Researcher: The target is ribosomal protein S7 from Streptophytina. Its site is mostly helical, with lysines and arginines among hydrophobic side chains.

Target sequence: MYNPTEKKSSLIEIDFQDNRKKLKIIQYPTQSHSIKKKLNIIRQKRCLQKFINLCMIDGKKYKSYQIISKTLKRLSIHGNVIDFLIKAIDNVKPLIEVRKIRISGRTQLIPYIIPSIRQEALAIRWILEAALNRYQSKKNISLDYSLFLELTDAYRKTGPARKKRDDLHKLAEVNRGFAYYRWW

Starting minibinder, 72 residues: HRIVRRIIRMLRRGIDQAEYDMQQAEDMLEEMFRDGDDNSEIVDLLVEIYDTAFDIENALYELLREALEMLQ

Structure prediction before any mutation:
């Protein structure tokens, strides 16, 4: 059991299992918590684990455990790592996307509200893509540092990942008149 | 390799299903919160369903990583 003197009452912790080269999310018991607190805990846990999972898959040719571990350790300079990471991802989440639908023999771009789990997945992928691009375009910079920089930019609502979100929202706004068709 | 690509597709579909189940459980919890319905037995069941789907998704991601390494 962790030290109960923490000021934020953090109920989620990241366990670095160096022997197995895995990261594990530890959730401390929350039996008597309200629905709102339970919802917040599952959302935080989901976001953090999705970040780990997508980094492992999309960064497969790199040592993903080492990259994630070093990135999270670098983020500790900003305070609570989990809060910083979740906020950075929240700042990149798109709310609306467009999908191609055939209407009367024509293909139209129809705006859709994105489910929260998919919002997180898109945001994380865009951040990782931006970090990979930075890493590949610059010499003498590590991937974990590139990811740290991109997460810091995302926290500040700047950078290529945030721009992708903004561009997607602009595209959805241009097509807003077609939202009426998404129910059929 | 052909079989490995089929395994990857199977794993991705399983991940999608687990994410769908997680989203459904979360939506029901959010609905209960909005309605002020604090039936603790139902809330605990939804959290358990969510946590089960969460564990399944994570296990499938581990397998997906291994399958993707086989293509290298």
């Amino acid at each position: 059991m962790y030290n109960p003197t923490e000021k934020k009452s953090s109920l989620i912790e990241i366990d670095f299992q160096d022997n197995r080269k895995k990261l594990k999310i530890i959730q401390y018991p929350t039996q008597s918590h309200s629905i709102k607190k339970k919802l917040n805990i599952i959302r935080q846990k989901r976001c953090l684990q999705k970040f780990i999972n997508l980094c492992m898959i999309d960064g497969k040719k790199y040592k993903s455990y080492q990259i994630i571990s070093k990135t999270l350790k670098r983020l500790s300079i900003h305070g609570n790592v989990i809060d910083f990471l979740i906020k950075a991802i929240d700042n990149v989440k798109p709310l609306i996307e467009v999908r191609k639908i055939r209407i009367s023999g024509r293909t139209q771009l129809i705006p859709y509200i994105i489910p929260s789990i998919r919002q997180e997945a898109l945001a994380i992928r865009w951040i990782l893509e931006a970090a990979l691009n930075r890493y590949q375009s610059k010499k003498n910079i590590s991937l974990d540092y590139s990811l740290f920089l991109e997460l810091t930019d995302a926290y500040r609502k700047t950078g290529p990942a945030r721009k992708k979100r903004d561009d997607l929202h602009k595209l959805a706004e241009v097509n807003r008149g077609f939202a009426y068709y998404r129910w059929w | 390799h052909r079989i490995v690509r089929r395994i990857i597709r199977m794993l991705r579909r399983g991940i999608d299903q687990a994410e769908y189940d997680m989203q459904q459980a979360e939506d029901m919890l959010e609905e209960m919160f909005r309605d002020g319905d604090d039936n603790s037995e139902i809330v605990d069941l939804l959290v358990e369903i969510y946590d089960t789907a969460f564990d399944i998704e994570n296990a499938l991601y581990e397998l997906l990583r291994e399958a993707l390494e086989m293509l290298q």

Modeller: Every structure and verdict on binding here comes from computation, not measurement. Changed residues are always the binder's, and the partners they touch are the target's.

Researcher: What does L29F+E62N do? L29 rests against L39, while E62 grazes K22 and M56.

Modeller: It is expected to hurt badly. No reliable binding arrangement emerges, so contacts cannot explain why, though phenylalanine may be too bulky here.

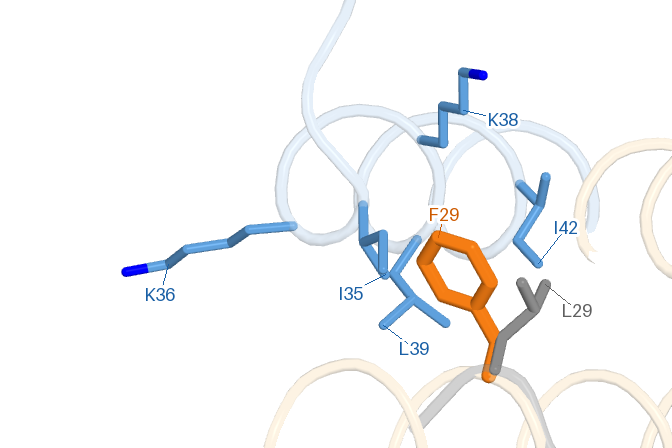
L29F overlaid on the earlier pose near target I35, L39 and I42, with the old side chain gray, the new orange and target residues blue. In every panel, a dashed line is a polar contact in that particular model; only those that persist from model to model count as bonds in the text.

Researcher: And Y50F+L68M? Y50 lies against I42 and R46 and hydrogen-bonds to the I42 backbone; L68 touches I57.

Modeller: This is predicted to be beneficial and becomes the running best. F50 and M68 keep those partners, minus the hydrogen bond. Binder E26 gains I42, while binder M22 loses R46 and binder E57 loses its K50 salt bridge. A nonpolar ring may suit I42 better, but either change could be responsible.

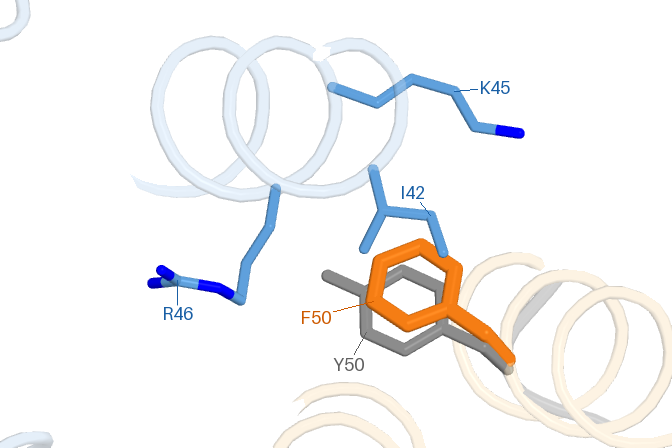
Y50F beside target I42, K45 and R46.

Researcher: On that background, E26V+D51Y? E26 touches I42 and forms salt bridges with R43 and R46; D51 pairs with K45.

Modeller: The pair is predicted to be strongly deleterious, with no dependable placement of the binder. Removing two acids facing a basic surface is a plausible cause.

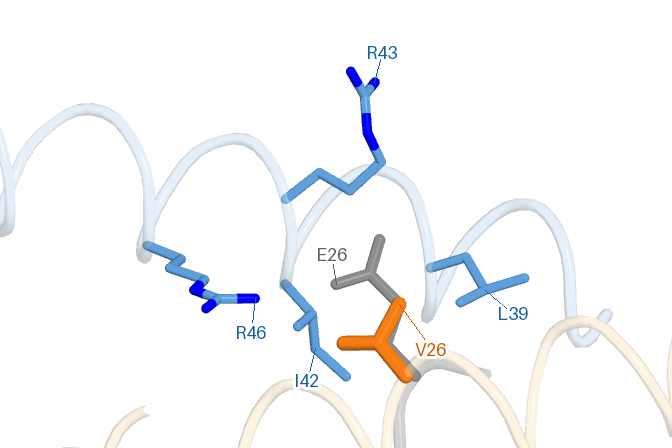
E26V among target L39, I42, R43 and R46.

Researcher: What about E26D+F33R? E26 holds those two arginines, and F33 leans on I35 and K36.

Modeller: It is expected to hurt greatly, and the bound position is again uncertain. Aspartate may be too short, while arginine brings positive charge near K36.

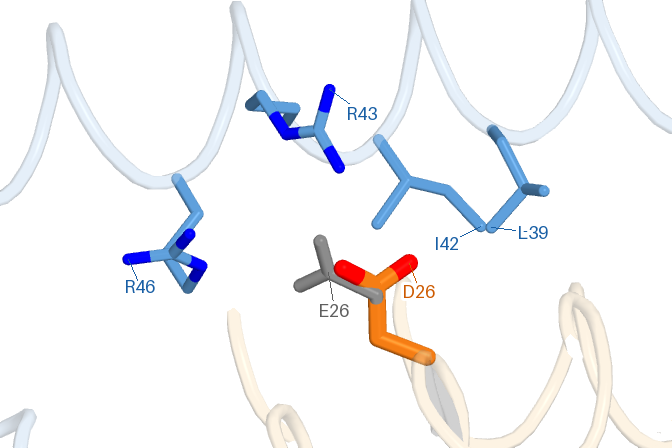
E26D overlaid on the earlier pose, near target I42, R43 and R46.

Researcher: E19M+M68R? E19 forms a salt bridge with K50 and touches I117; M68 meets I57.

Modeller: That is predicted to be highly deleterious. M19 touches both partners without the salt bridge, and R68 still reaches I57. Lost charge pairing, or a charge beside isoleucine, could explain it.

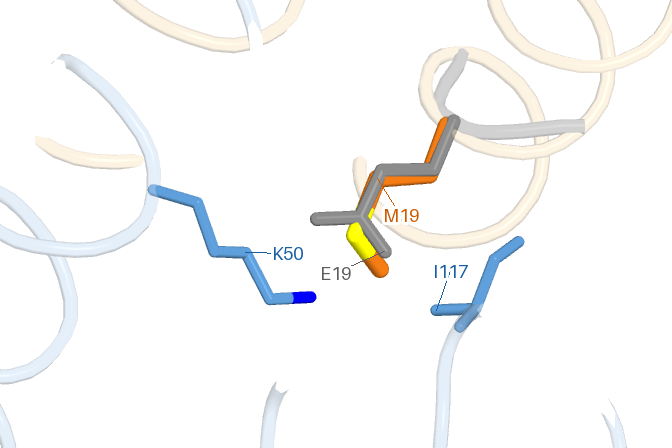
E19M with target K50 and I117.

Researcher: How about E19Q+Y61Q? E19 pairs with K50, and Y61 covers N53 and I57.

Modeller: It is expected to hurt severely. Q19 only brushes I117, and Q61 keeps just N53. Hydrogen bonds from binder E57 and N58 reshuffle around Q49 and N53, apparently without making up for the missing charge and ring.

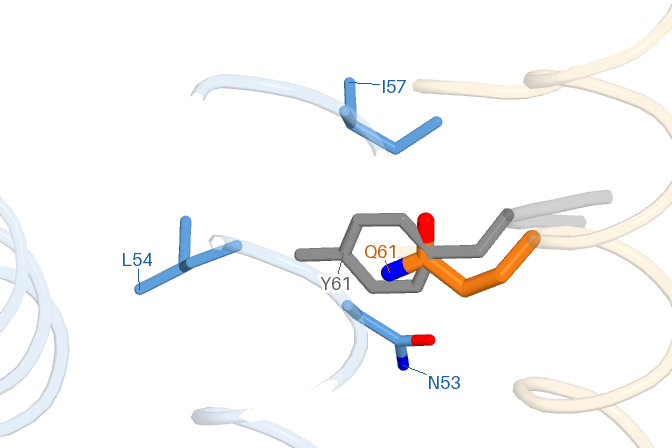
Y61Q near target N53, L54 and I57.

Researcher: And E19Y+N58H? E19 contacts K50 and I117; N58 touches Q49 and hydrogen-bonds to N53.

Modeller: This variant is predicted to be deleterious. Y19 hydrogen-bonds to R46 and E120, H58 to Q49 and N53, and binder F54 gains I25. These additions may only partly offset the lost K50 salt bridge.

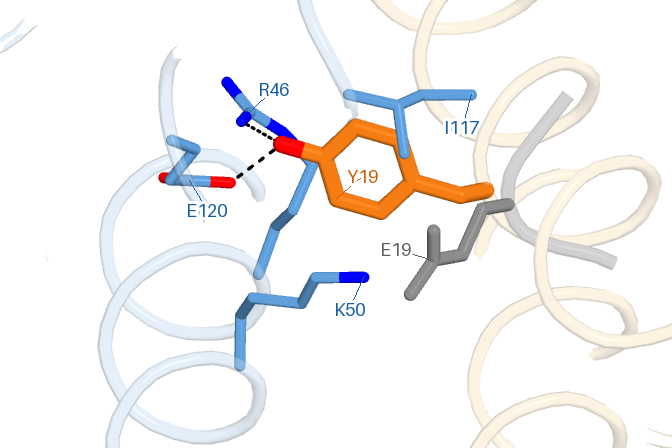
E19Y among target R46, K50, I117 and E120.

Researcher: What of E19V+N58T, replacing the same partners of K50 and N53?

Modeller: It is expected to hurt a great deal. V19 retains only I117 and T58 scarcely reaches Q49, although binder F54 again gains I25. Losing both polar links probably matters.

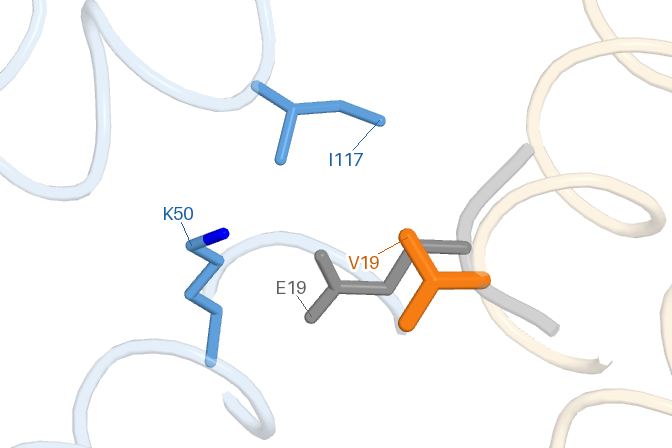
E19V beside target K50 and I117.

Researcher: D37V+F50Y? D37, in the loop, skims I35; F50 sits against I42 and R46.

Modeller: That is expected to hurt. V37 has no lasting contact, Y50 touches I42 and hydrogen-bonds to R46, and binder E26 loses I42. This again suggests phenylalanine fits better, though neither comparison isolates it.

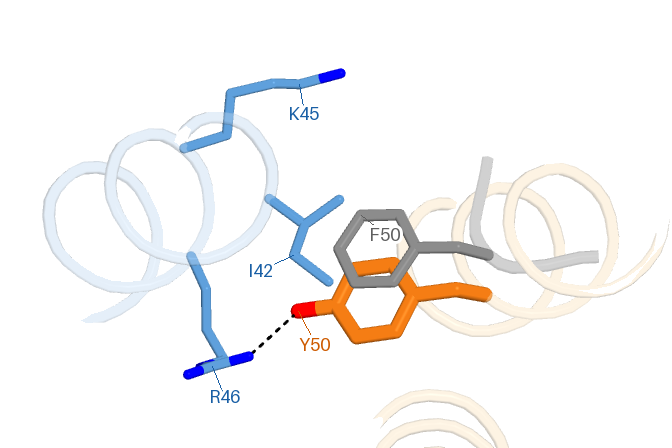
F50Y with target I42, K45 and R46.

Researcher: What happens with E26N+F33L? E26 bridges R43 and R46, while F33 contacts I35 and K36.

Modeller: It is predicted to be very deleterious. N26 only grazes L39, I42 and R46. L33 keeps its partners and adds L39, binder Q23 gains I117, and binder E57 regains K50. The lost arginine salt bridges seem the likeliest cost.

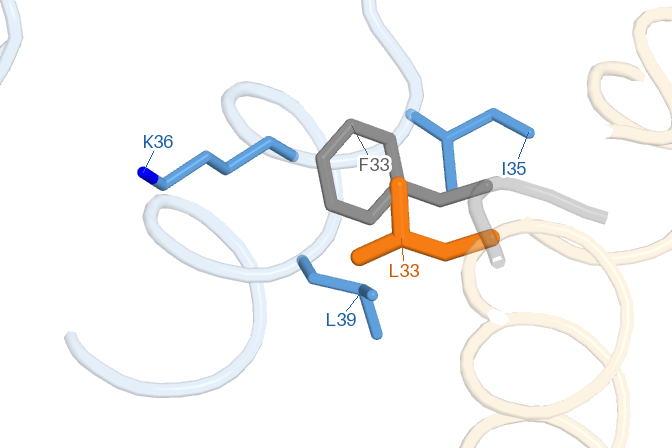
F33L near target I35, K36 and L39.

Researcher: And F33W+E62Y? F33 rests on I35 and K36; E62 hardly reaches K22.

Modeller: This is predicted to be neutral, so the running best stands. W33 adds L39, and Y62 makes no stable contact. Position 33 seems to have room for a larger ring.

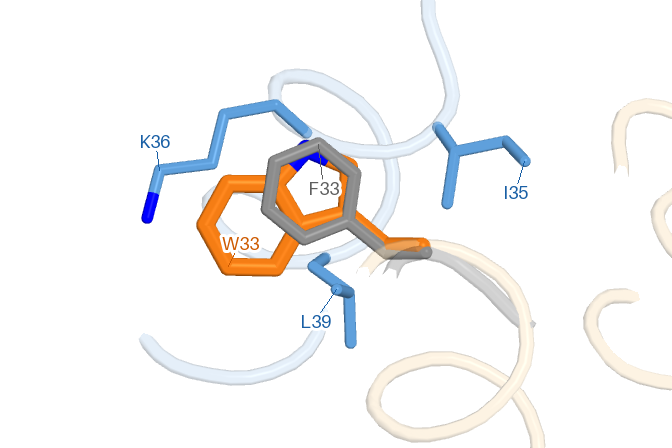
F33W beside target I35, K36 and L39.

Researcher: L29Y+R65L? L29 touches L39, and R65 lies along M56 and I57.

Modeller: It is expected to hurt substantially. The binder docks differently, and neither new residue keeps a consistent contact. A ring at 29 may crowd the original interface, or leucine at 65 may lack reach.

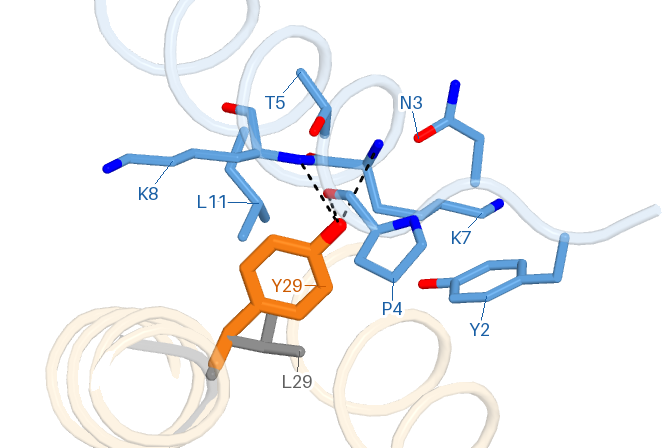
L29Y with the old binder overlaid on the new pose, near target Y2, P4, K7 and L11.

Researcher: How does N58E+Y61Q fare? N58 contacts Q49 and N53; Y61 contacts N53 and I57.

Modeller: It is predicted to be deleterious. E58 hydrogen-bonds to Q49 and Q61 touches N53, but binder positions 61, 64 and 68 all lose I57. Other contacts come and go; uncovering that hydrophobic residue may be the main penalty.

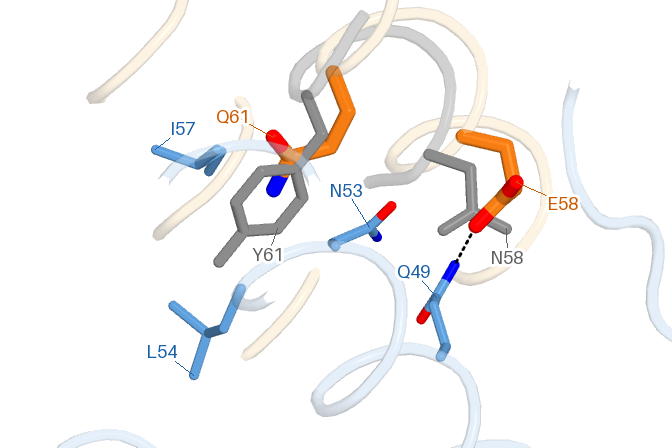
N58E+Y61Q with target Q49, N53, L54 and I57.

Researcher: What about F33Y+F54L? F33 meets I35 and K36, and F54 meets K45 and Q49.

Modeller: The pair is expected to help and joins the running best. Y33 and L54 keep the same partners, so the contacts neither explain the gain nor show which change supplies it.

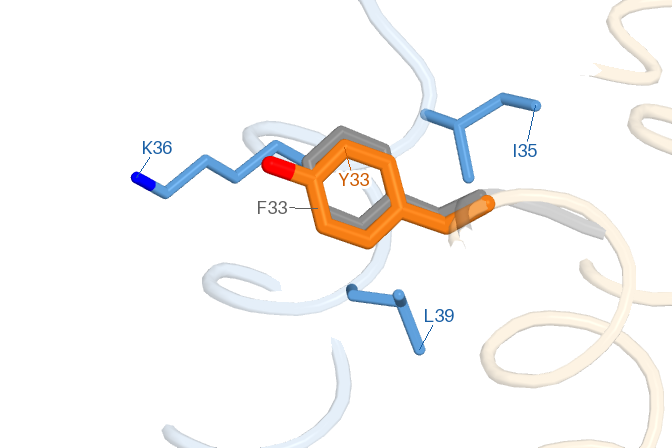
F33Y near target I35, K36 and L39.

Researcher: From there, L29V+E69W? L29 sits on L39; E69 has no regular partner.

Modeller: That is predicted to be deleterious. V29 still touches L39, and W69 remains unengaged. Binder E30 gains L39, and binder V47 shifts from K38 to I42, hinting that the smaller valine disturbs the local fit.

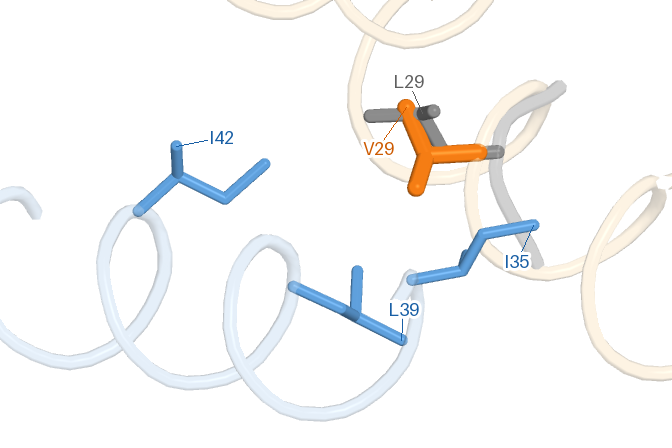
L29V beside target I35, L39 and I42.

Researcher: And Y20F+D21E? Y20 just brushes I117, and D21 has no persistent target contact.

Modeller: It is expected to hurt. The contacts are essentially unchanged and offer no explanation.

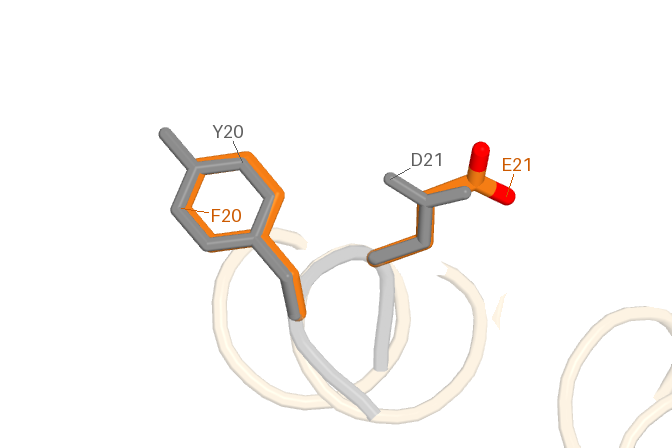
Y20F+D21E, with no target residue close enough to draw.

Researcher: Which design comes out best overall?

Modeller: The one carrying Y50F+L68M and F33Y+F54L. It is predicted to be far better than the start, with a confidently modelled interface.

Its sequence: HRIVRRIIRMLRRGIDQAEYDMQQAEDMLEEMYRDGDDNSEIVDLLVEIFDTALDIENALYELLREAMEMLQ

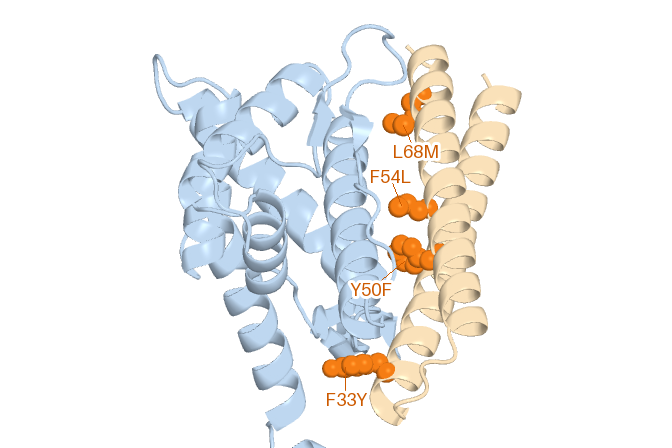
The final complex, with the target pale blue, the binder pale orange and side chains that differ from the start as orange spheres.

Researcher: So what does this target want from a binder?

Modeller: The predictions favor acids facing its basic residues: on the binder's first helix, E19 with K50, E26 with R43 and R46, and E30 with R43; on the second, D44 with K38 and D51 with K45.

They also favor well-sized packing groups: leucine at 29 against L39, an aromatic such as tyrosine at 33 against I35 and K36, phenylalanine at 50 against I42 and R46, and leucine at 54 against K45 and Q49. Binder Y61, L64, R65 and M68 gather around target I57, while binder Q23 and N58 hydrogen-bond to S116 and N53 respectively.

They disfavor neutralizing binder E19, shortening or neutralizing E26, putting a ring or valine at 29, and trading Y61 for glutamine. Because the changes come in pairs, each preference at a single position remains an inference.